# Mutating an antibody Fv against a Ruminococcus sporulation protein

The target was a sporulation protein from Ruminococcus sp.

Target sequence: MIAVNQKPIFADRIELSGNTDIYFDRCRRLLECTDMLMLLEAGGHRIAVWGHSLSASDYSSSGLHISGEIRAIEFDGGL

Starting Fv, with heavy (H:) and light (L:) chains each numbered sequentially and target residues cited without a prefix: VH: EVQLEESGGGLVTPGGSLRLSCAASGYDFSLYTTSWVRQTPEKRLEWVAFIWAFTNFTSYPDTVKGRFTISRDDAKNTLYLQMSSLQSEDTAMYYCTRFGVVTPGYWGRGTTLTVSS VL: QAVVTQESALTTSPGETVTLTCRSSTGAMTAGDLTNWVQEKPDHLFTGLIGATSIRFAGVPVRFSGSLIGGKAALTITGAQTEDEAIYFCALWNEDDMVFGGGTKLTVL

Modelled complex:
């Protein structure tokens, strides 16, 4: 497992804290919400967060917090 | 257009080693989860390695763990599979795949590995 | 380890609706069991169709749809076409690995 030590990203979209927490400061929709995959729309992209034991919190038009064991973040596979 | 081209397959004796390569083009290679999948002579598909987007975690099934290593060179848009301690069960057509956010949507045409004594 | 089972072969005709199924030996599938569908055409031409049980990969015709039916993953082709003759594999995520079924040969007569 590769841990990503995150500094704040000054883009208005995504902060990653290690491989356990990811914060989106804008989220238009949460399309899938499972313990292995979170699929969302933000910033004009479809974004997939893959992992284990994923959970979503603080979901609103002003953000989303995903926690768990993060494996991958993929952008835009089909938008 | 997305293109994936595998190379490096061949004939190897049991216990040998071989490295497969996959040249990717038509997209930003660094942004996507990419993987190796193999099809055995019995036509079974088996996933053999992932390298996950962004975090670059690697994952392997128990059947190849410790023997196969997936890696990527984003500067060269190339995915690799280093295989060692090869066994007859590793005989297969090996495919490079790229995820389309939720599924491996793009596949190459494959490269053949034959392990025989 | 999970065994993923599919019909070995199915036959349909152009314009008909056909459903392929995918079952896990570990029990009935639920919404949290992410499944994938892949199409193989001659010679060794593989294309992803469906991921996360119901999400179409970009460019996949809308006649292909994925769902859960009766505890099984299902690929439905609504209005099958002759070019849909292919082998269809389902796959189920099992922790950090994906386990494939044996494939269904679909014949379109």
């Amino acid at each position: 497992m590769i841990a990503v030590n995150q500094k704040p990203i000054f883009a208005d979209r995504i902060e990653l804290s290690g491989n356990t927490d990811i914060y989106f400061d804008r989220c238009r929709r949460l399309l899938e919400c499972t313990d292995m995959l979170m699929l969302l729309e933000a910033g004009g992209h479809r974004i997939a967060v893959w992992g284990h034991s994923l959970s979503a919190s603080d979901y609103s038009s002003s953000g989303l917090h995903i926690s768990g064991e993060i494996r991958a973040i993929e952008f835009d596979g089909g938008l | 257009e997305v293109q994936l081209e595998e190379s490096g397959g061949g004939l190897v004796t049991p216990g040998g080693s071989l490295r497969l390569s996959c040249a990717a083009s038509g997209y930003d290679f660094s942004l996507y989860t990419t993987s190796w999948v193999r099809q055995t002579p019995e036509k079974r598909l088996e996933w053999v390695a992932f390298i996950w987007a962004f975090t670059n975690f690697t994952s392997y099934p128990d059947t190849v763990k410790g023997r196969f290593t997936i890696s990527r060179d984003d500067a060269k848009n190339t995915l690799y599979l280093q295989m060692s301690s090869l066994q007859s069960e590793d005989t297969a057509m090996y495919y490079c795949t790229r995820f389309g956010v939720v599924t491996p949507g793009y596949w190459g045409r494959g490269t053949t590995l034959t392990v025989s004594s | 380890q999970a065994v993923v089972t599919q019909e070995s072969a199915l036959t349909t005709s152009p314009g008909e609706t056909v459903t392929l199924t995918c079952r896990s030996s570990t029990g009935a599938m639920t919404a949290g069991d992410l499944t994938n569908w892949v199409q193989e055409k001659p010679d060794h031409l593989f294309t992803g169709l469906i991921g996360a049980t119901s999400i179409r990969f970009a460019g996949v015709p809308v006649r292909f749809s994925g769902s859960l039916i009766g505890g099984k993953a299902a690929l439905t082709i609504t209005g099958a076409q002759t070019e849909d003759e292919a082998i269809y594999f389902c796959a189920l995520w099992n922790e950090d690995d994906m386990v494939f079924g044996g494939g269904t040969k679909l014949t379109v007569l």

Every structure and binding outcome here was computed, and none was measured.

## 1. H:V101I

In the starting design, which was the first parent, H:V101 of CDR-H3 lay against A48 and D76 and made a backbone hydrogen bond to W50. Per the model, binding after H:V101I moved neither up nor down, and the parent was retained.

The isoleucine touched G77 and made its backbone hydrogen bond to E74. L:A58 reached G78 and L79, while H:T33 lost its hydrogen bonds to E74. These gains and losses probably cancelled.

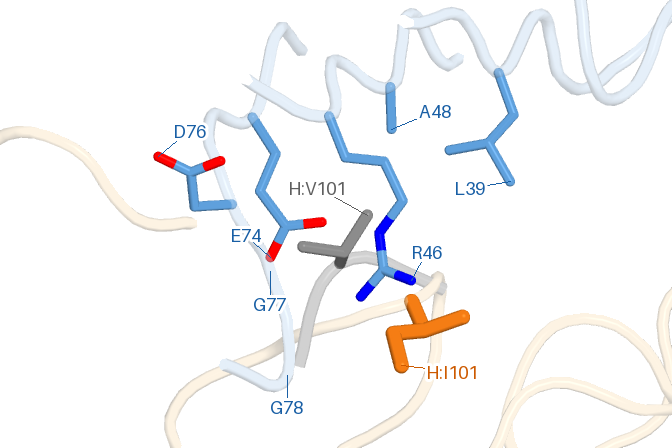
H:V101I near A48, E74, D76 and G77, with the old side chain in gray, the new one in orange and target residues in blue. Dashes in these pictures mark polar contacts in a single prediction; the text goes by what most predictions agree on, which may be fewer bonds.

## 2. H:A53P

H:A53, in CDR-H2, rested against E74. H:A53P was evaluated for its effect on binding, and the prediction was unfavorable.

The mutant could not be placed reliably on the target. Proline restricts backbone angles and lacks an amide hydrogen, so it may have distorted a loop that supplied much of the interface.

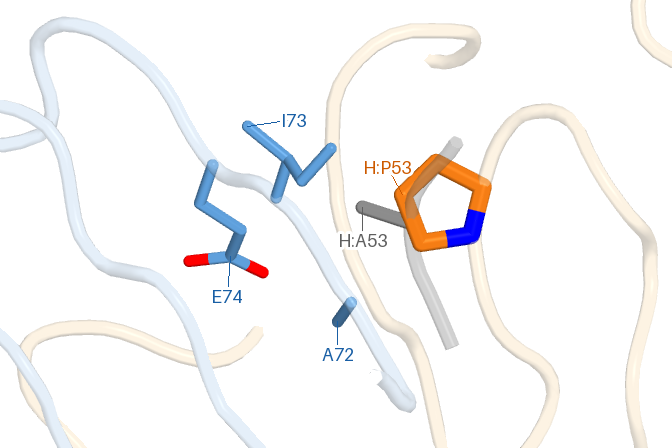
H:A53P overlaid on the parent's pose, beside A72, I73 and E74.

## 3. L:L34V

L:L34, in CDR-L1, covered a hydrophobic patch formed by M36, L37 and W50. With L:L34V in place, the binder matched the parent in predicted binding, so the parent stayed.

The shorter valine reached only W50, and L:E95 came into contact with H52. Leucine's extra reach was apparently dispensable here.

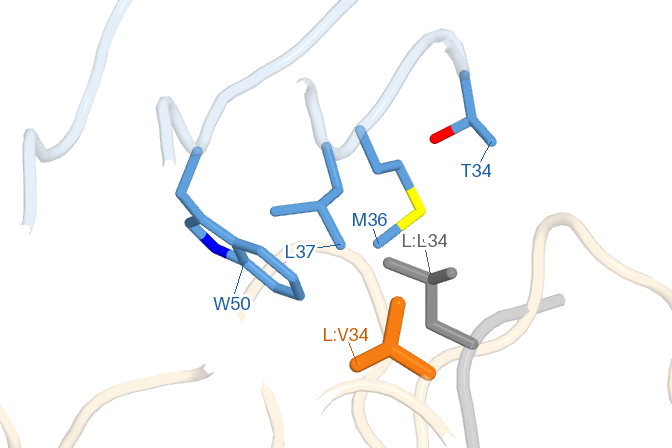
L:L34V facing T34, M36, L37 and W50.

## 4. H:G100Y

H:G100, in CDR-H3, had no consistent contact with the target. With H:G100Y, predicted binding came out weaker than for the parent.

No dependable binding arrangement emerged. A glycine can matter without touching anything, because it fits tight spaces and allows backbone angles that other residues resist. Tyrosine may have removed either advantage.

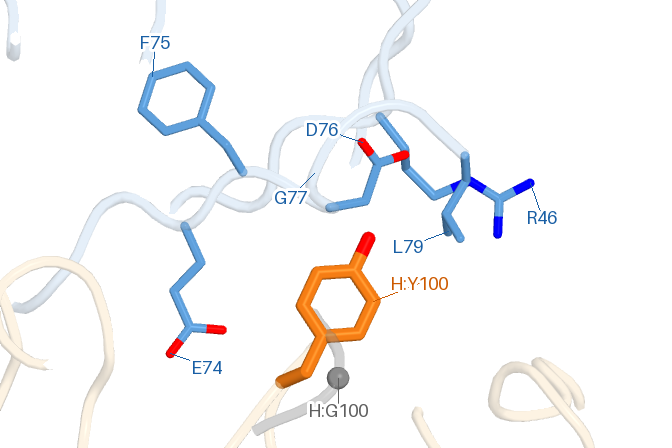
H:G100Y near R46, E74, F75 and D76.

## 5. H:G100H

This mutant replaced the same noncontacting glycine with histidine, a smaller and more polar ring than tyrosine. Under H:G100H, the interface was expected to become weaker.

Its position on the target was again uncertain. Two chemically different rings had now fared alike, which suggested a problem of space or loop shape.

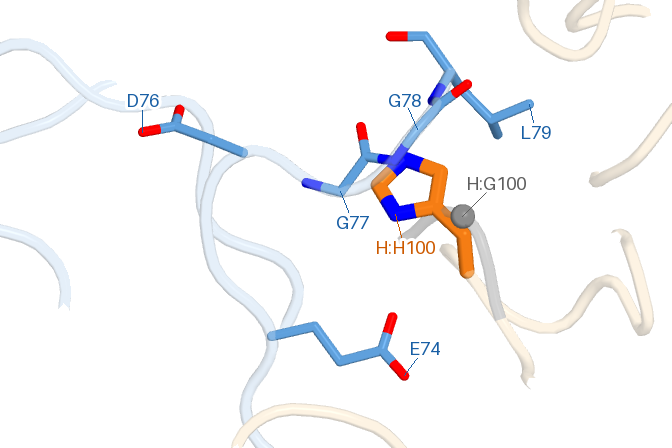
H:G100H near E74, D76, G77 and L79.

## 6. H:F99P

H:F99, in CDR-H3, leaned on W50 and E74. Per the model, binding after H:F99P fell far below that of the parent.

There was no trustworthy complex to inspect. Proline both removed an aromatic partner for W50 and constrained the loop's backbone, and either change could have caused the loss.

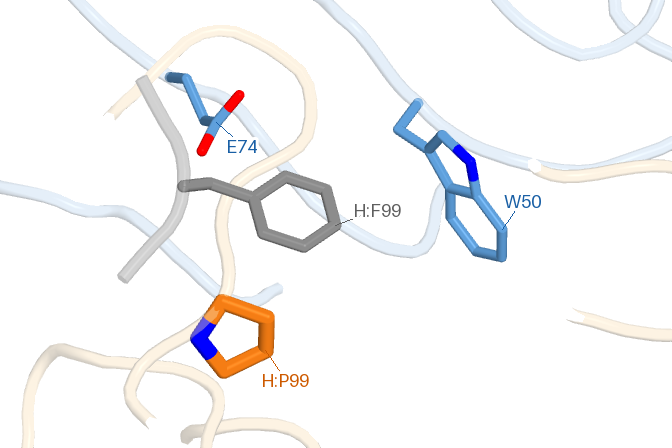
H:F99P with W50 and E74.

## 7. H:V102W

H:V102, further along CDR-H3, touched L39 on a target strand. H:V102W was evaluated for binding, and the computed verdict was strongly unfavorable.

The mutant found no well-defined placement. Tryptophan preserved the nonpolar character but added a large, rigid ring system, which probably did not fit between the loop and the target's strands.

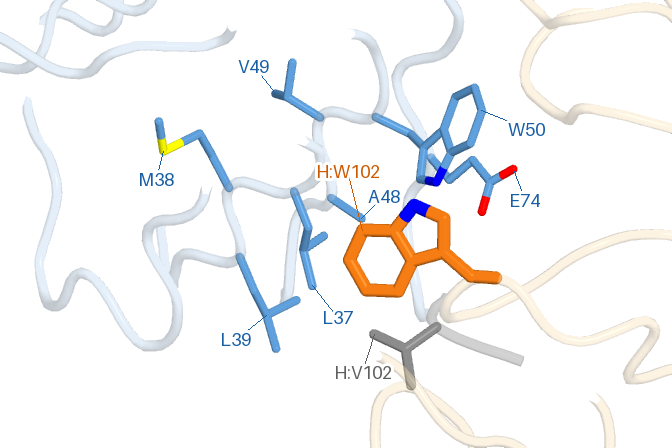
H:V102W among L37, L39, A48, W50 and E74.

## 8. H:T55D + L:L34V

H:T55, in CDR-H2, lay against R71 and hydrogen-bonded to its backbone, while L:L34 covered M36, L37 and W50. With H:T55D + L:L34V in place, the binder was predicted to outperform the parent, and it became the new parent.

H:D55 formed a salt bridge with R71, L:V34 touched L37, and the Fv shifted on the target. H:F54 gained contact with I70 and R71, including a backbone-to-backbone hydrogen bond to R71. H:T33 lost its hydrogen bonds to E74, and H:F99 also let go of that residue.

Pairing a carboxylate with arginine plausibly helped, and L:L34V alone had been neutral. However, H:T55D was never tested alone, so the gain could be assigned only to the pair.

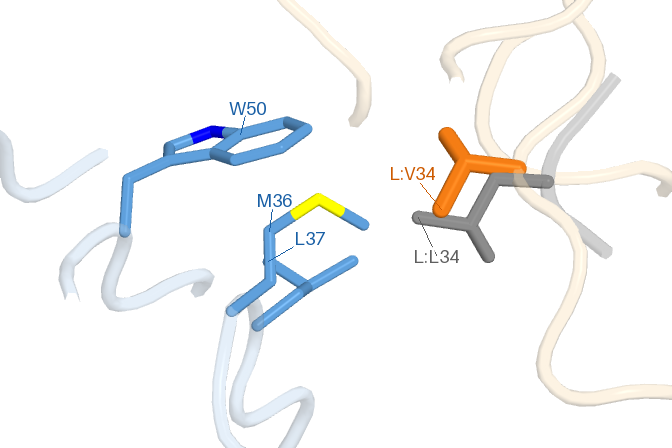
L:L34V beside M36, L37 and W50, with the previous binder overlaid on the new pose.

## 9. H:V102S

In the shifted parent, H:V102 nestled among R46, A48, E74, F75 and D76, and its backbone hydrogen-bonded to E74. With H:V102S, modelled binding came out much weaker than for the parent.

No convincing complex was obtained. Serine could in principle keep the backbone bond, but it offered little nonpolar surface. Together with the tryptophan mutant, made before the shift, this suggested that the position needed a compact hydrophobic side chain.

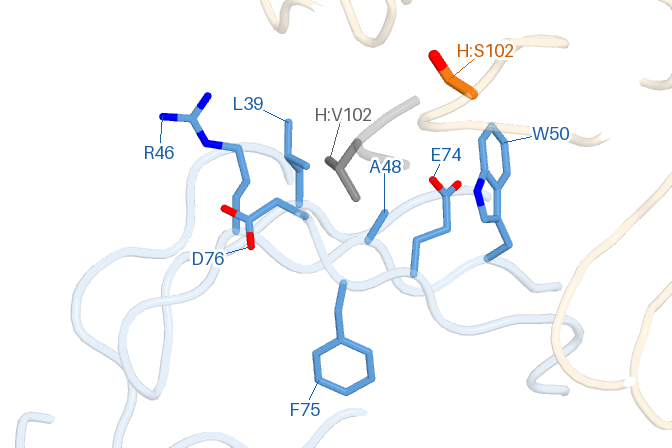
H:V102S overlaid on the parent's pose, near R46, A48, E74, F75 and D76.

## 10. H:F54L

H:F54, in CDR-H2, contacted L16 and the strand from I70 to I73, with a backbone hydrogen bond to R71. Under H:F54L, the interface was predicted to become stronger, and the mutation was carried forward.

Leucine kept L16, I70 and R71, along with the backbone bond, and traded A72 and I73 for N5 and N19. The neighboring H:D55 now lay against R71 as well as pairing with its charge. A smaller, more flexible hydrophobic group may have let the loop settle closer to the strand.

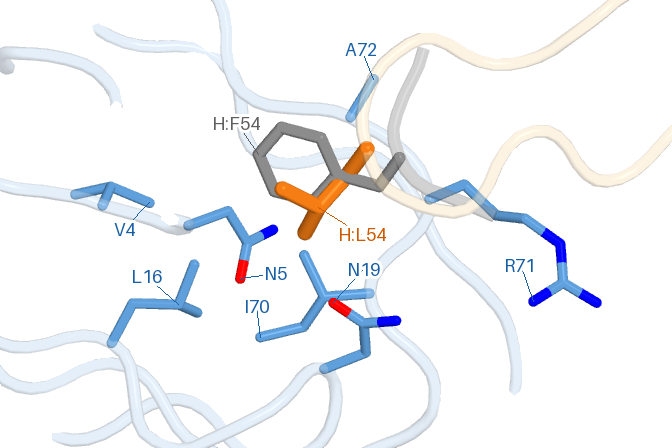
H:F54L among N5, L16, N19, I70 and R71.

## 11. H:F57Y

H:F57, also in CDR-H2, lay against R71. Per the model, binding after H:F57Y stayed about level, and the parent was unchanged.

Tyrosine kept the R71 contact and also reached H52, while L:E95 came near the similarly charged D35. The shared aromatic ring probably did the useful work, with the hydroxyl adding little.

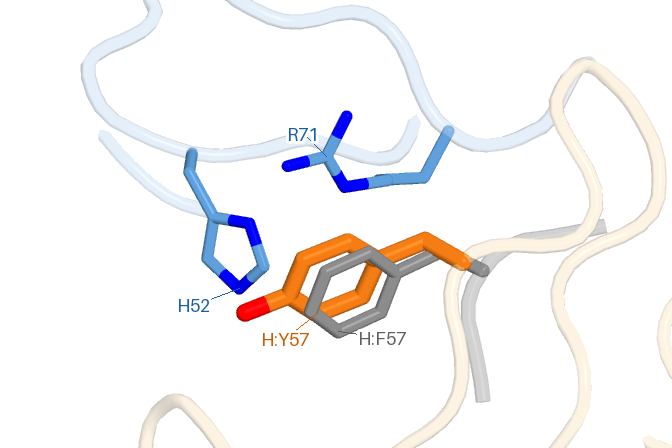
H:F57Y beside H52 and R71.

## 12. L:W93I

L:W93, in CDR-L3, contacted M36 and W50. L:W93I was evaluated for its effect on binding, and the prediction was favorable, making this mutant the parent.

Isoleucine kept W50 but lost M36. L:E95 gained a hydrogen bond to H52, although it also approached the negative D35. Removing bulk may have let the loop sit more comfortably, but these mixed changes did not fully explain the gain.

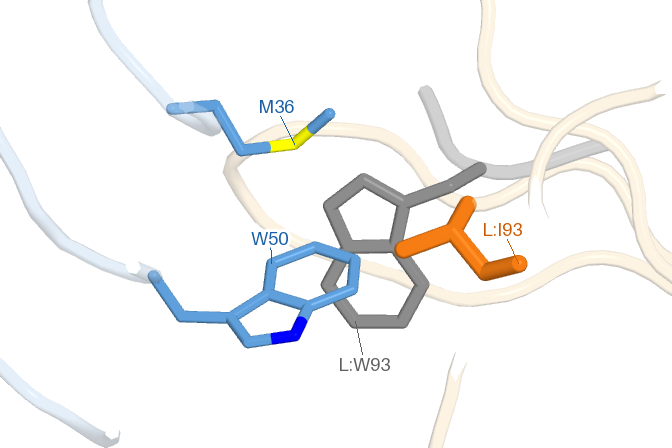
L:W93I with M36 and W50.

## 13. H:T33R

By this point H:T33, in CDR-H1, only grazed A72. With H:T33R in place, the binder underperformed the parent by a wide margin in the prediction.

Arginine likewise only brushed A72, but contacts changed elsewhere. H:D28 bonded to the backbone of L79, H:Y32 touched E74, and L:E95 formed a salt bridge with R71. Meanwhile H:L54 lost N19, H:F99 lost W50, and L:V34 lost L37. The long, charged side chain seemed to have disturbed packing that the new contacts could not replace.

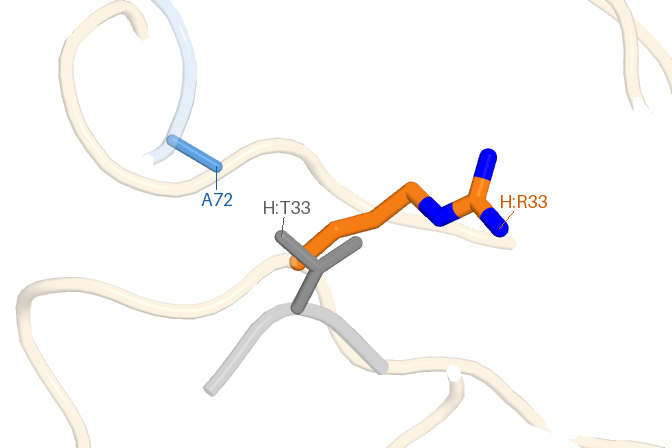
H:T33R next to A72.

## 14. H:N56V + H:G100L

H:N56, in CDR-H2, made no lasting target contact, and H:G100 only skimmed E74. With H:N56V + H:G100L, computed binding came out far weaker than for the parent.

The model could not settle on a placement. The loss fitted the earlier results of enlarging H:G100, but H:N56V was never tested separately and may also have contributed.

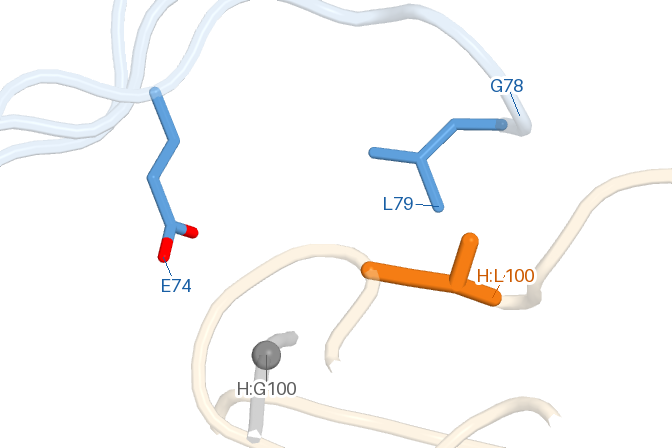
H:G100L near E74, G78 and L79.

## 15. L:N94T

L:N94, in CDR-L3, made only glancing contact with M36. Under L:N94T, the interface was expected to become neither stronger nor weaker, so the parent was kept.

Threonine touched M36 just as lightly. Exchanging small polar residues at the edge of the interface probably left little to gain or lose.

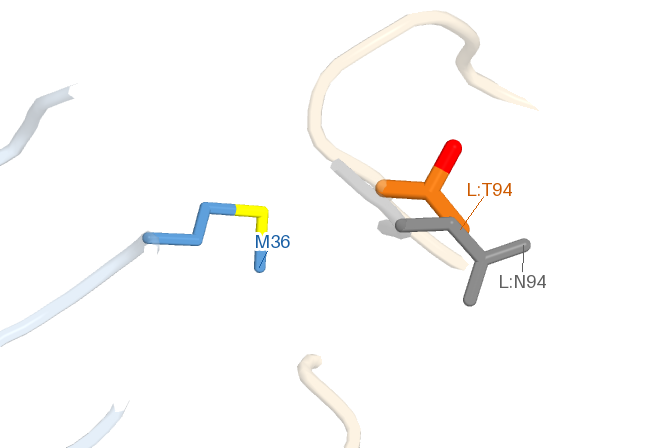
L:N94T beside M36.

## 16. H:L54E

H:L54 sat against L16, N19 and I70, with its backbone hydrogen-bonded to R71. Per the model, binding after H:L54E dropped sharply relative to the parent.

The mutant had no reliable position on the target. Although R71 offered a positive charge nearby, glutamate probably paid a high price for shedding water beside L16 and I70, where phenylalanine and leucine had both been accommodated.

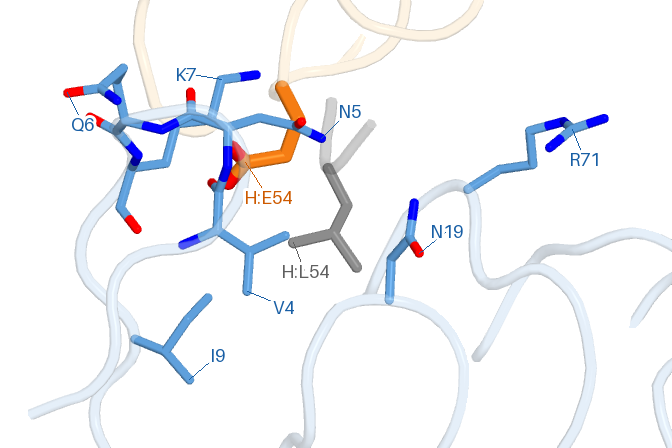
H:L54E overlaid on the parent's pose, near V4, N5, N19 and R71.

## The final design and what the target wanted

The best design overall was mutant 12, carrying H:F54L + H:T55D + L:L34V + L:W93I. Its interface was modelled with confidence, and its predicted binding was far better than that of the starting design.

Final sequence: VH: EVQLEESGGGLVTPGGSLRLSCAASGYDFSLYTTSWVRQTPEKRLEWVAFIWALDNFTSYPDTVKGRFTISRDDAKNTLYLQMSSLQSEDTAMYYCTRFGVVTPGYWGRGTTLTVSS VL: QAVVTQESALTTSPGETVTLTCRSSTGAMTAGDVTNWVQEKPDHLFTGLIGATSIRFAGVPVRFSGSLIGGKAALTITGAQTEDEAIYFCALINEDDMVFGGGTKLTVL

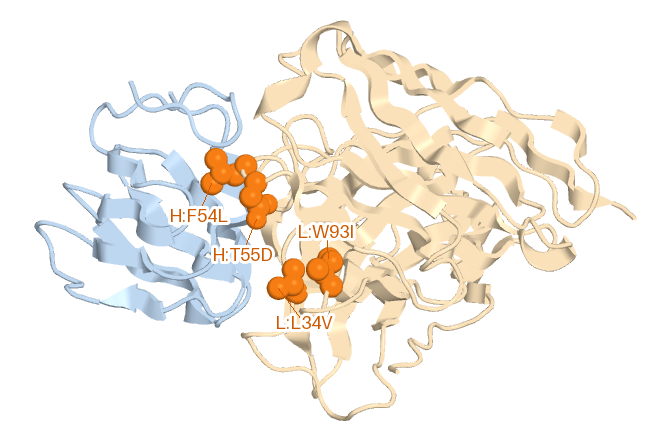
The whole final complex, with the target in pale blue, the binder in pale orange and side chains that differ from the start as orange spheres.

The predictions favored an interface built around R71, W50 and E74. At R71, the preferred arrangement combined a negative charge from H:D55 with aromatic contacts from H:W52 and H:F57, where tyrosine served equally well. Next door, H:L54 bonded to the backbone of R71, and the site by L16 and I70 favored a hydrophobic side chain, leucine over phenylalanine.

W50 was covered by the nonpolar H:W52, H:F99, H:V101 and L:I93, with isoleucine preferred to tryptophan at that last position. Nearby, valine sufficed at L:V34 for M36 and L37, and L:E95 hydrogen-bonded to H52. E74 was held by hydrogen bonds from the backbone of H:V101, H:V102 and H:T103, with a further bond from the threonine. H:V102 appeared to need a compact hydrophobic group to fit among R46, A48 and F75.

The predictions argued against proline at H:A53 or H:F99, bulky replacements for H:G100, tryptophan or serine at H:V102, arginine at H:T33, and glutamate at H:L54. Overall, they favored moderately sized nonpolar side chains on the hydrophobic patches, an acidic partner for R71, and heavy-chain loops left free to keep their shape.